# Side-chain replacements in an antibody Fv against a DUF4406 domain protein

An antibody at this site had to cover greasy helix and strand surfaces while accommodating the charged side chains and exposed backbone of the loops around them. The target was a DUF4406 domain-containing protein from *Ileibacterium valens*, possibly a single domain of it. All structures and changes in binding came from computation, not experiment.

Target sequence: MNDSIKTNSYKQEGRSMKKNSMVYVASPLRGDIEGNLEKAKDYCRFVSFLGYIPICPHLFFTTFLNDEIEEERNRGICFGLNLLKKCEEIWVFGEQISEGMKEEIKLAEILDLPIQYFPEINREFVESIYELISR

Starting Fv: VH: DVQLQQSGAELVRPGASVKLSCKASGYDFTLFWMHWVKQTPVHGLEWIGAIYPYDGKTAYSQKFKGKATKTADKSSSTAYMELRSLTSEDSAVYYCTITIPGQDALFYWGQGTLVTVSS VL: DIVMTQSPKSMSMSVGERVTLSCKASENIDSFLSWYQQKPEQSPKLLIYGASTRFTGVPDRFTGSGSATDFTLTLSSVQAEDLADYYCGQFFSDPITFGAGTKLELK

The predicted pose of the binder on its target:
């Protein structure tokens, strides 16, 4: 039973991962694209300081795929969902859940992947976490 | 620096309720699960449960459901635990303690609050 | 619930001795085990998490090892300030559970 550990406890929501596990980072893109990409960098930095590998598809794919072109957007979405299948957990950042994020969460529920929710975080918070761990 | 400052010792009668507090500083209170742990000489360390202050999600040890209620006040960065229908079995030191997101340990602990239930 | 069994219950030793404390889980908990030190009239303090990762500020003489069900905490050379109760705790599944502890005392 590959999903026998599923529970309603806080542990199954992202607290039982080994170091170097891949964590899918779900966050908004559309709207303030440049601002949202800067926030996504902070989310990935947070994940990395905890000893996990951040997988943030829109942060990576937007460097060479144009989200304004339908085929390229769909390719990026498809690649992202396939990467999600390889991750141990999905971490969702921000109060507002975009349509793209809803698709990521829906797939995670189908796959019984643990889902952890966070508010929007900034660089100051990320550095404070690093200080707590590295002291 | 991370600090968890707990309320002072309580001397209470059986059947009463008590509300313990844990005031956090030095980190973002809303983003860390806050745990409560009971310690007695007989039973050692016992996990009561946890609360995620960002959205109020809770987890309880089945043993403490109905006995303990956890809340969090984001504006004052303070977590609370109410113990109801007190008996001598509830006499203990109670700690608040936090996990760092994504990590599996209790990283920082409050100083503890002694609760004595005296008939 | 996962039962954590610590041994020995207590031990007496001289400064400079090597100490090995045992913690056994009633089922496989992978490496989701942590060690805590509690000195008299103090709260517990984290020493080791993830079975073998030292928390910041913990001296090198403390080493955690093991996986699955059998775990050890080793002090390579005990110092006077290491006299305390030592607890293991598992974070694999709810409820979080702890061992009964091992007391280190001076001869």
């Amino acid at each position: 039973m590959n999903d026998s550990i599923k529970t309603n406890s806080y542990k199954q929501e992202g607290r039982s991962m080994k170091k170097n596990s891949m964590v899918y980072v779900a966050s908004p893109l559309r709207g303030d694209i440049e601002g949202n990409l800067e926030k996504a960098k902070d989310y990935c930095r947070f994940v990395s300081f905890l000893g996990y590998i951040p997988i943030c598809p829109h942060l990576f794919f937007t460097t060479f795929l144009n989200d304004e072109i339908e085929e390229e957007r769909n390719r990026g979405i498809c690649f992202g969902l396939n990467l999600l299948k390889k991750c141990e957990e999905i971490w969702v950042f921000g109060e507002q859940i975009s349509e793209g994020m809803k698709e990521e969460i829906k797939l995670a529920e189908i796959l019984d992947l643990p889902i952890q929710y966070f508010p929007e975080i900034n660089r100051e918070f990320v550095e404070s976490i690093y200080e707590l761990i590295s002291r | 620096d991370v600090q968890l400052q707990q309320s002072g010792a309580e001397l209470v009668r059986p059947g009463a309720s008590v509300k313990l507090s844990c005031k956090a500083s030095g980190y973002d209170f809303t983003l860390f699960w806050m745990h409560w742990v009971k310690q007695t000489p007989v039973h050692g360390l016992e996990w009561i449960g946890a609360i995620y202050p960002y959205d109020g999600k809770t987890a309880y040890s089945q043993k403490f459901k109905g006995k303990a209620t956890k809340t969090a006040d984001k504006s004052s960065s303070t977590a609370y635990m109410e113990l109801r229908s007190l008996t001598s079995e509830d006499s203990a030191v109670y700690y608040c303690t936090i996990t760092i997101p994504g990590q599996d340990a209790l990283f920082y602990w409050g100083q503890g609050t002694l609760v004595t239930v005296s008939s | 619930d996962i039962v954590m069994t610590q041994s020995p219950k207590s031990m007496s030793m001289s400064v400079g001795e090597r100490v090995t404390l045992s913690c056994k889980a009633s089922e496989n908990i992978d490496s989701f085990l942590s060690w805590y030190q509690q000195k008299p009239e103090q709260s517990p303090k984290l020493l080791i998490y993830g079975a073998s990762t030292r928390f910041t500020g913990v001296p090198d003489r403390f080493t955690g090892s093991g996986s699955a069900t059998d775990f050890t905490l080793t002090l390579s050379s005990v110092q006077a300030e290491d006299l305390a109760d030592y607890y293991c705790g598992q974070f694999f599944s709810d409820p979080i559970t702890f061992g009964a502890g091992t007391k280190l005392e001076l001869k």

Numbering ran sequentially along each chain rather than by an antibody convention. Antibody residues are marked heavy or light; all others belong to the target.

## Heavy Y54F + heavy P101T + light F55L

In the starting design, heavy Tyr54 (CDR-H2) hydrogen-bonded to Glu95 and lay against Phe118 and Pro119. Heavy Pro101 (CDR-H3) touched Phe46, and light Phe55 (CDR-L2) grazed Leu132. The predicted effect was strongly positive, and this design became the current lead.

The antibody settled into a different position. Heavy Phe54 gave up the hydrogen bond but added Tyr117, heavy Thr101 met Trp91 and Phe118, and light Leu55 rested on Leu132. Better nonpolar fit may have helped, but no single replacement could be credited.

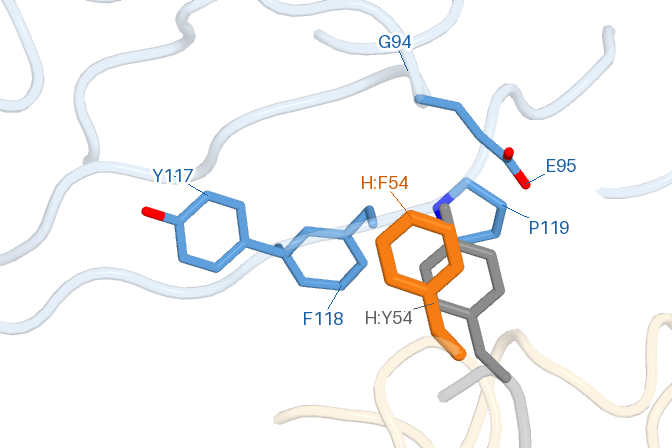
Heavy Y54F beside target Glu95, Tyr117, Phe118 and Pro119, with the old side chain gray, the new one orange and target residues blue. These views use one predicted model apiece and draw its polar contacts as dashes; a bond that most other predictions lack is treated as absent in the text.

## Heavy D28N + heavy F54Y + heavy Q103K

Heavy Asp28 (CDR-H1) skimmed Pro119, Glu120 and Phe125, heavy Phe54 covered Glu95 and Tyr117 through Pro119, and heavy Gln103 (CDR-H3) hydrogen-bonded to the Leu50 backbone. This design was predicted to bind more weakly than the current lead.

Heavy Asn28 reached Phe125, heavy Tyr54 kept the same neighbors, and heavy Lys103 retained the bond and added Ile133. Elsewhere, hydrogen bonds to Lys19, Leu132 and Ile133 disappeared. A charge beside nonpolar residues may have been costly, though the cause was not isolated.

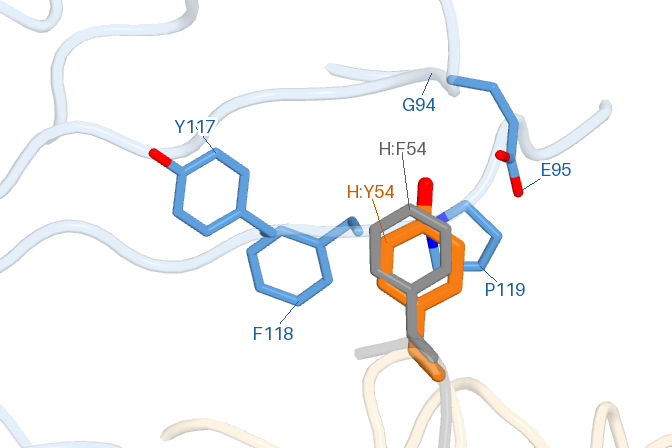
Heavy F54Y with target Glu95, Tyr117, Phe118 and Pro119.

## Heavy Q103F

Heavy Gln103 lay against Leu50 as well as bonding to its backbone. Phenylalanine had a positive predicted effect and was carried forward.

The ring sacrificed the hydrogen bond and leaned on Ile133, while heavy Ile100 picked up Phe46. This leucine- and isoleucine-lined patch probably suited an uncharged, hydrophobic side chain.

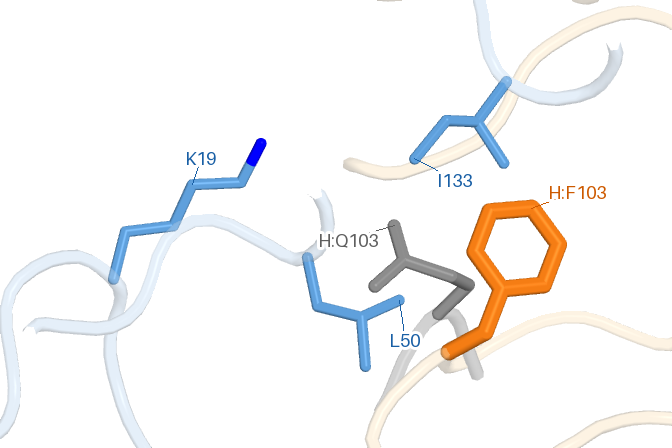
Heavy Q103F with target Lys19, Leu50 and Ile133.

## Heavy L31Y

Heavy Leu31 (CDR-H1) sat among Pro119, Ile121 and Phe125. With tyrosine there, the antibody was predicted to bind more tightly, and it became the current lead.

Heavy Tyr31 preserved those contacts and hydrogen-bonded to the Glu120 backbone and to both backbone and side chain of Asn122. It likely succeeded by pairing a nonpolar ring with a hydroxyl able to engage the loop.

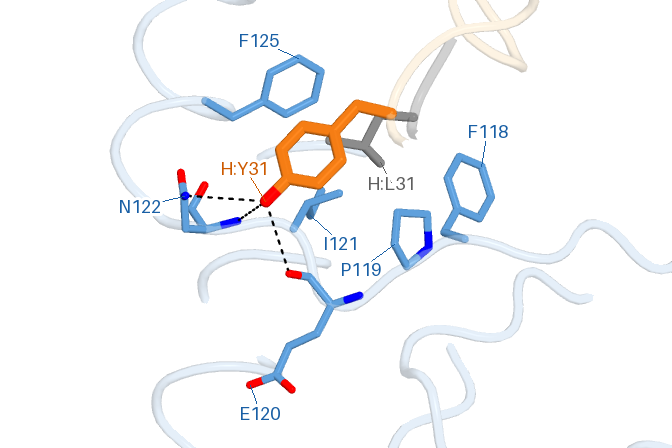
Heavy L31Y with target Pro119, Glu120, Ile121, Asn122 and Phe125.

## Heavy Y108R

Heavy Tyr108 (CDR-H3) had no persistent contact with the target in the current lead. The predicted effect of arginine was positive, so it was retained.

Heavy Arg108 only brushed Leu132, which did not explain the gain. The benefit may have been indirect, since heavy Tyr27 now lay along Glu124, Phe125 and Ser128.

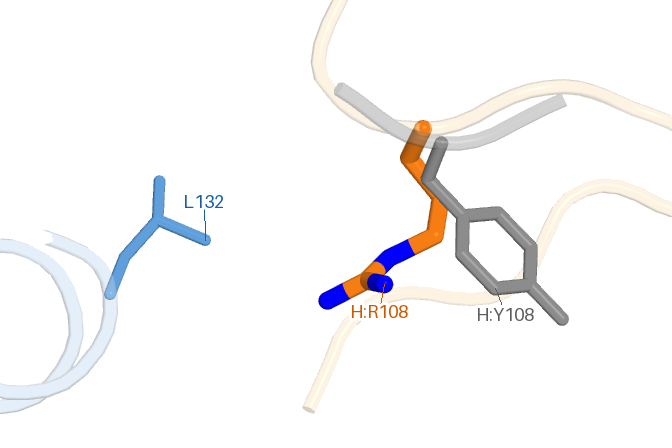
Heavy Y108R near target Leu132.

## Light Y49K

Light Tyr49, a framework residue, rested against Ile133. The lysine design was predicted to bind much more weakly and was set aside.

Light Lys49 hardly reached Leu50 or Ile133, the antibody moved, and heavy Tyr27 lost its contacts. A flexible, charged chain was probably a poor substitute for a ring on this hydrophobic surface.

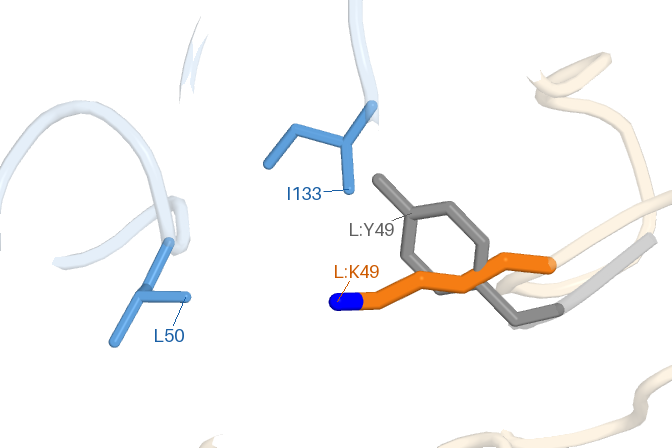
Light Y49K with target Leu50 and Ile133.

## Light F91S

Light Phe91 (CDR-L3) hydrogen-bonded to Ser16 through its backbone. Serine left predicted binding essentially unchanged, and the current lead stood.

Light Ser91 kept that bond and formed another backbone bond to Lys11. The ring apparently contributed little, as might be expected of a main-chain interaction.

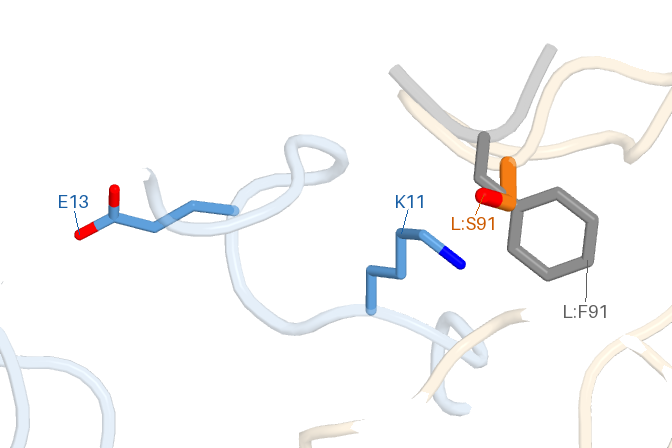
Light F91S with target Lys11 and Glu13.

## Heavy T101P + light F32H + light T56Y

Heavy Thr101 touched Gln116 and Phe118, and light Phe32 (CDR-L1) touched Ser16 and Met17. Light Thr56 (CDR-L2) hydrogen-bonded to the backbone of Glu131 and Leu132. Together, the replacements had a strongly negative predicted effect and were discarded.

Heavy Pro101 kept only Phe118, light His32 kept only Ser16, and light Tyr56 lost the hydrogen bonds. Heavy Tyr27 also disengaged. Tyrosine may have been too long to bond at the helix end, but every replaced position lost something.

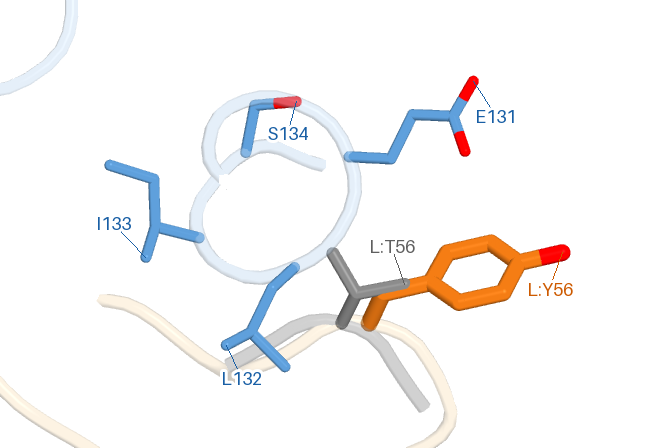
Light T56Y with target Glu131, Leu132, Ile133 and Ser134.

## Heavy F54Y

Heavy Phe54 lay against Glu95, Tyr117, Phe118 and Pro119. The predicted effect of restoring tyrosine alone was neutral, and phenylalanine stayed.

Heavy Tyr54 held the same contacts and added a hydrogen bond to the Phe118 backbone. The shared ring thus seemed to matter more than the hydroxyl, suggesting that other replacements drove the earlier combined results involving this position.

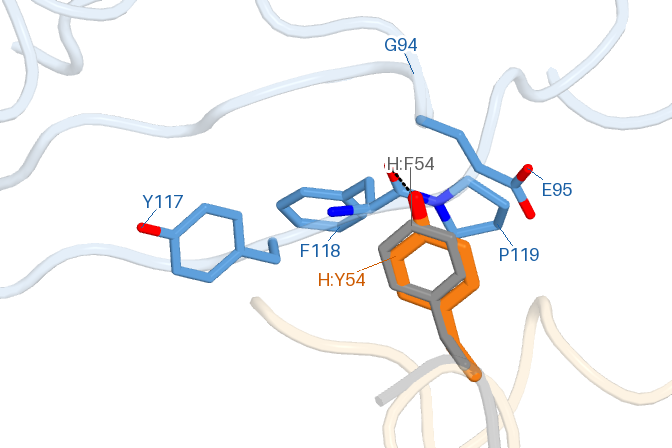
Heavy F54Y with target Glu95, Tyr117, Phe118 and Pro119.

## Heavy T58A + heavy G102R + light F91G

Heavy Thr58 (CDR-H2) grazed Thr7 and Asn8. Backbone hydrogen bonds linked heavy Gly102 (CDR-H3) to target Tyr52 and light Phe91 to Ser16. This design was predicted to bind about as tightly as the current lead, which was kept.

Heavy Ala58 and light Gly91 made no lasting contact, and heavy Arg102 just reached Gly14. The antibody repositioned, losing the heavy Tyr27 contacts. New contacts with Leu50, Ile115 and Ile129 may have compensated.

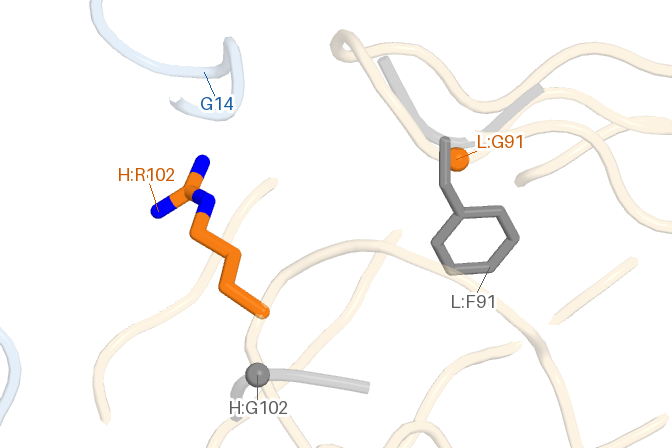
Heavy G102R + light F91G near target Gly14, with the old binder laid onto the new pose.

## Heavy K57N + light T56L + light D94T

Heavy Lys57 (CDR-H2) touched Gln12, light Thr56 bonded to the Glu131 and Leu132 backbone, and light Asp94 (CDR-L3) touched Lys11. The predicted effect was negative, so none was adopted.

Heavy Asn57 and light Thr94 gained hydrogen bonds to the backbone of Asn8 and Lys11, respectively. Light Leu56 kept its main-chain bond to Leu132 but lacked threonine's hydroxyl bonds, and heavy Asp104 released Ser16. These losses plausibly outweighed the gains, although their individual shares remained unknown.

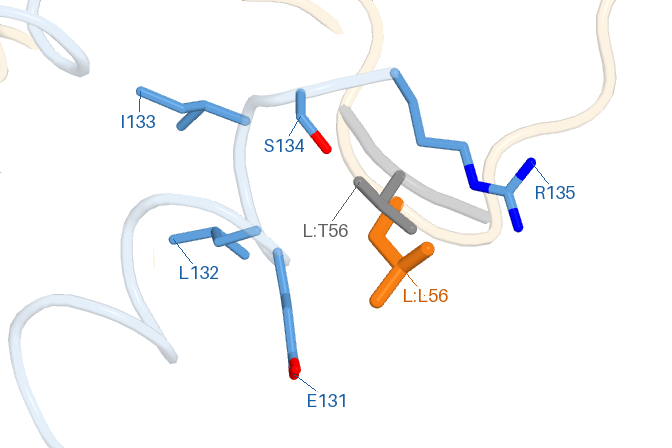
Light T56L with target Glu131, Leu132, Ile133, Ser134 and Arg135.

## Heavy F54D

The ring of heavy Phe54 spanned Glu95 and the stretch from Tyr117 to Pro119. Aspartate was predicted to make the antibody bind far more weakly and was rejected.

Heavy Asp54 lost those contacts and placed a negative charge near Glu95, and the binding geometry changed. Repulsion probably compounded the loss of the aromatic surface that phenylalanine and tyrosine both supplied.

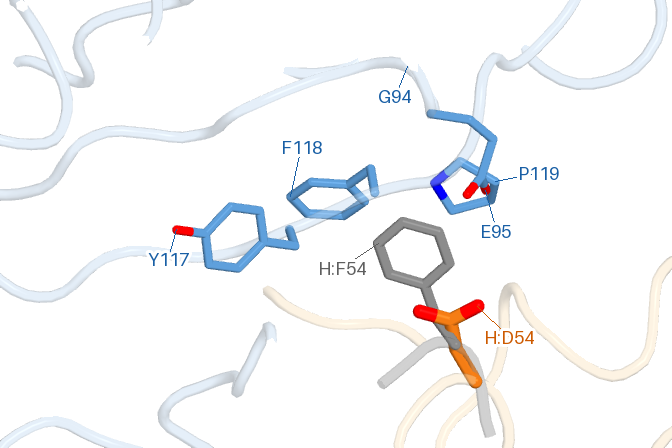
Heavy F54D with target Glu95, Tyr117, Phe118 and Pro119.

## Heavy I100V

Heavy Ile100 (CDR-H3) contacted Phe46 and Ile129. Shortening it to valine had no appreciable predicted effect, and isoleucine remained.

Heavy Val100 kept Phe46 and exchanged Ile129 for Phe125. This hydrophobic cluster appeared to accept either branched side chain.

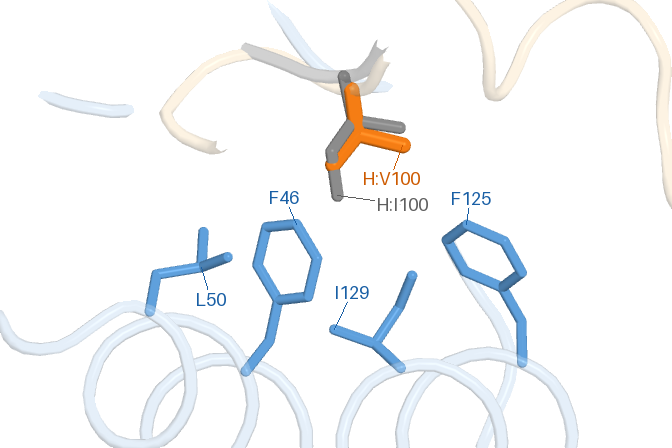
Heavy I100V with target Phe46, Leu50, Phe125 and Ile129.

## Heavy Y52F

Heavy Tyr52 (CDR-H2) lay against Tyr117 and hydrogen-bonded to its backbone. Removing the hydroxyl had a large negative predicted effect, leaving the current lead in place.

Heavy Phe52 only skimmed Tyr117 and Pro119, and light Arg54 came close to the like-charged Arg135. The hydroxyl had probably anchored the ring against the target strand.

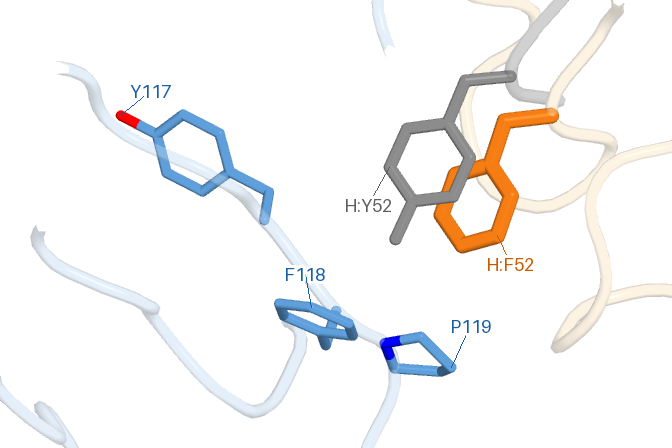
Heavy Y52F with target Tyr117, Phe118 and Pro119.

## Heavy Y52E

The same heavy Tyr52, with its ring contact and hydrogen bond to Tyr117, was replaced by glutamate. Predicted binding was much weaker, and tyrosine was kept.

Heavy Glu52 scarcely met Tyr117. A carboxylate normally cannot donate a hydrogen bond, so both replacements here suggested a need for a donor, probably one held at tyrosine's reach.

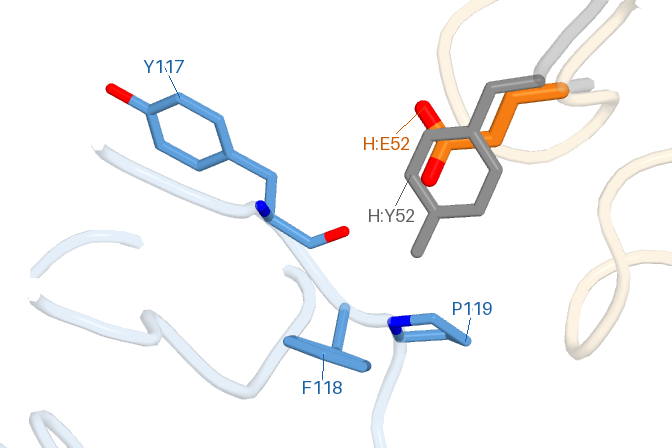
Heavy Y52E with target Tyr117, Phe118 and Pro119.

## The final design and the target's preferences

The best design carried heavy L31Y + Y54F + P101T + Q103F + Y108R and light F55L. It was predicted to bind far more tightly than the starting Fv, with a confidently modelled interface.

Final Fv: VH: DVQLQQSGAELVRPGASVKLSCKASGYDFTYFWMHWVKQTPVHGLEWIGAIYPFDGKTAYSQKFKGKATKTADKSSSTAYMELRSLTSEDSAVYYCTITITGFDALFRWGQGTLVTVSS VL: DIVMTQSPKSMSMSVGERVTLSCKASENIDSFLSWYQQKPEQSPKLLIYGASTRLTGVPDRFTGSGSATDFTLTLSSVQAEDLADYYCGQFFSDPITFGAGTKLELK

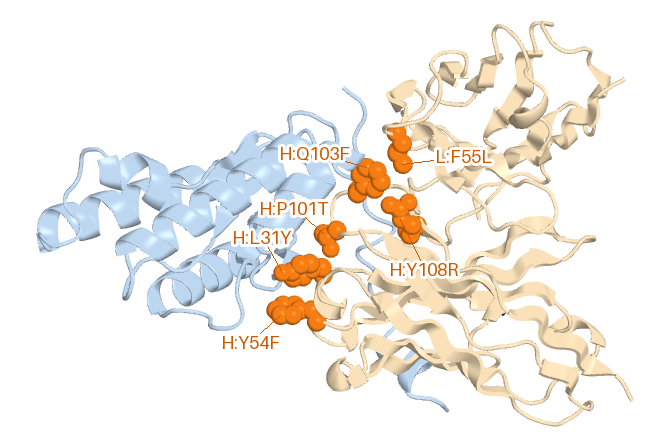
The whole final complex, with the target pale blue, the binder pale orange and side chains that differ from the start as orange spheres.

Along the stretch from Tyr117 to Phe125, the predictions favored aromatic residues: tyrosine at heavy 31 and heavy 52, where hydrogen bonds reached the target backbone, and either phenylalanine or tyrosine at heavy 54. Around Phe46, Leu50 and Ile133, they favored hydrophobic cover from isoleucine or valine at heavy 100, phenylalanine at heavy 103 and tyrosine at light 49. Arginine was preferred to tyrosine at heavy 108, for unclear reasons, while light 91 tolerated a small residue.

Threonine at heavy 101, leucine at light 55 and a small hydroxyl-bearing residue at light 56 also accompanied tighter predicted binding, though none was tested alone. The predictions argued most clearly against an acid at heavy 54 beside Glu95, lysine at light 49, and any loss of the heavy Tyr52 hydroxyl.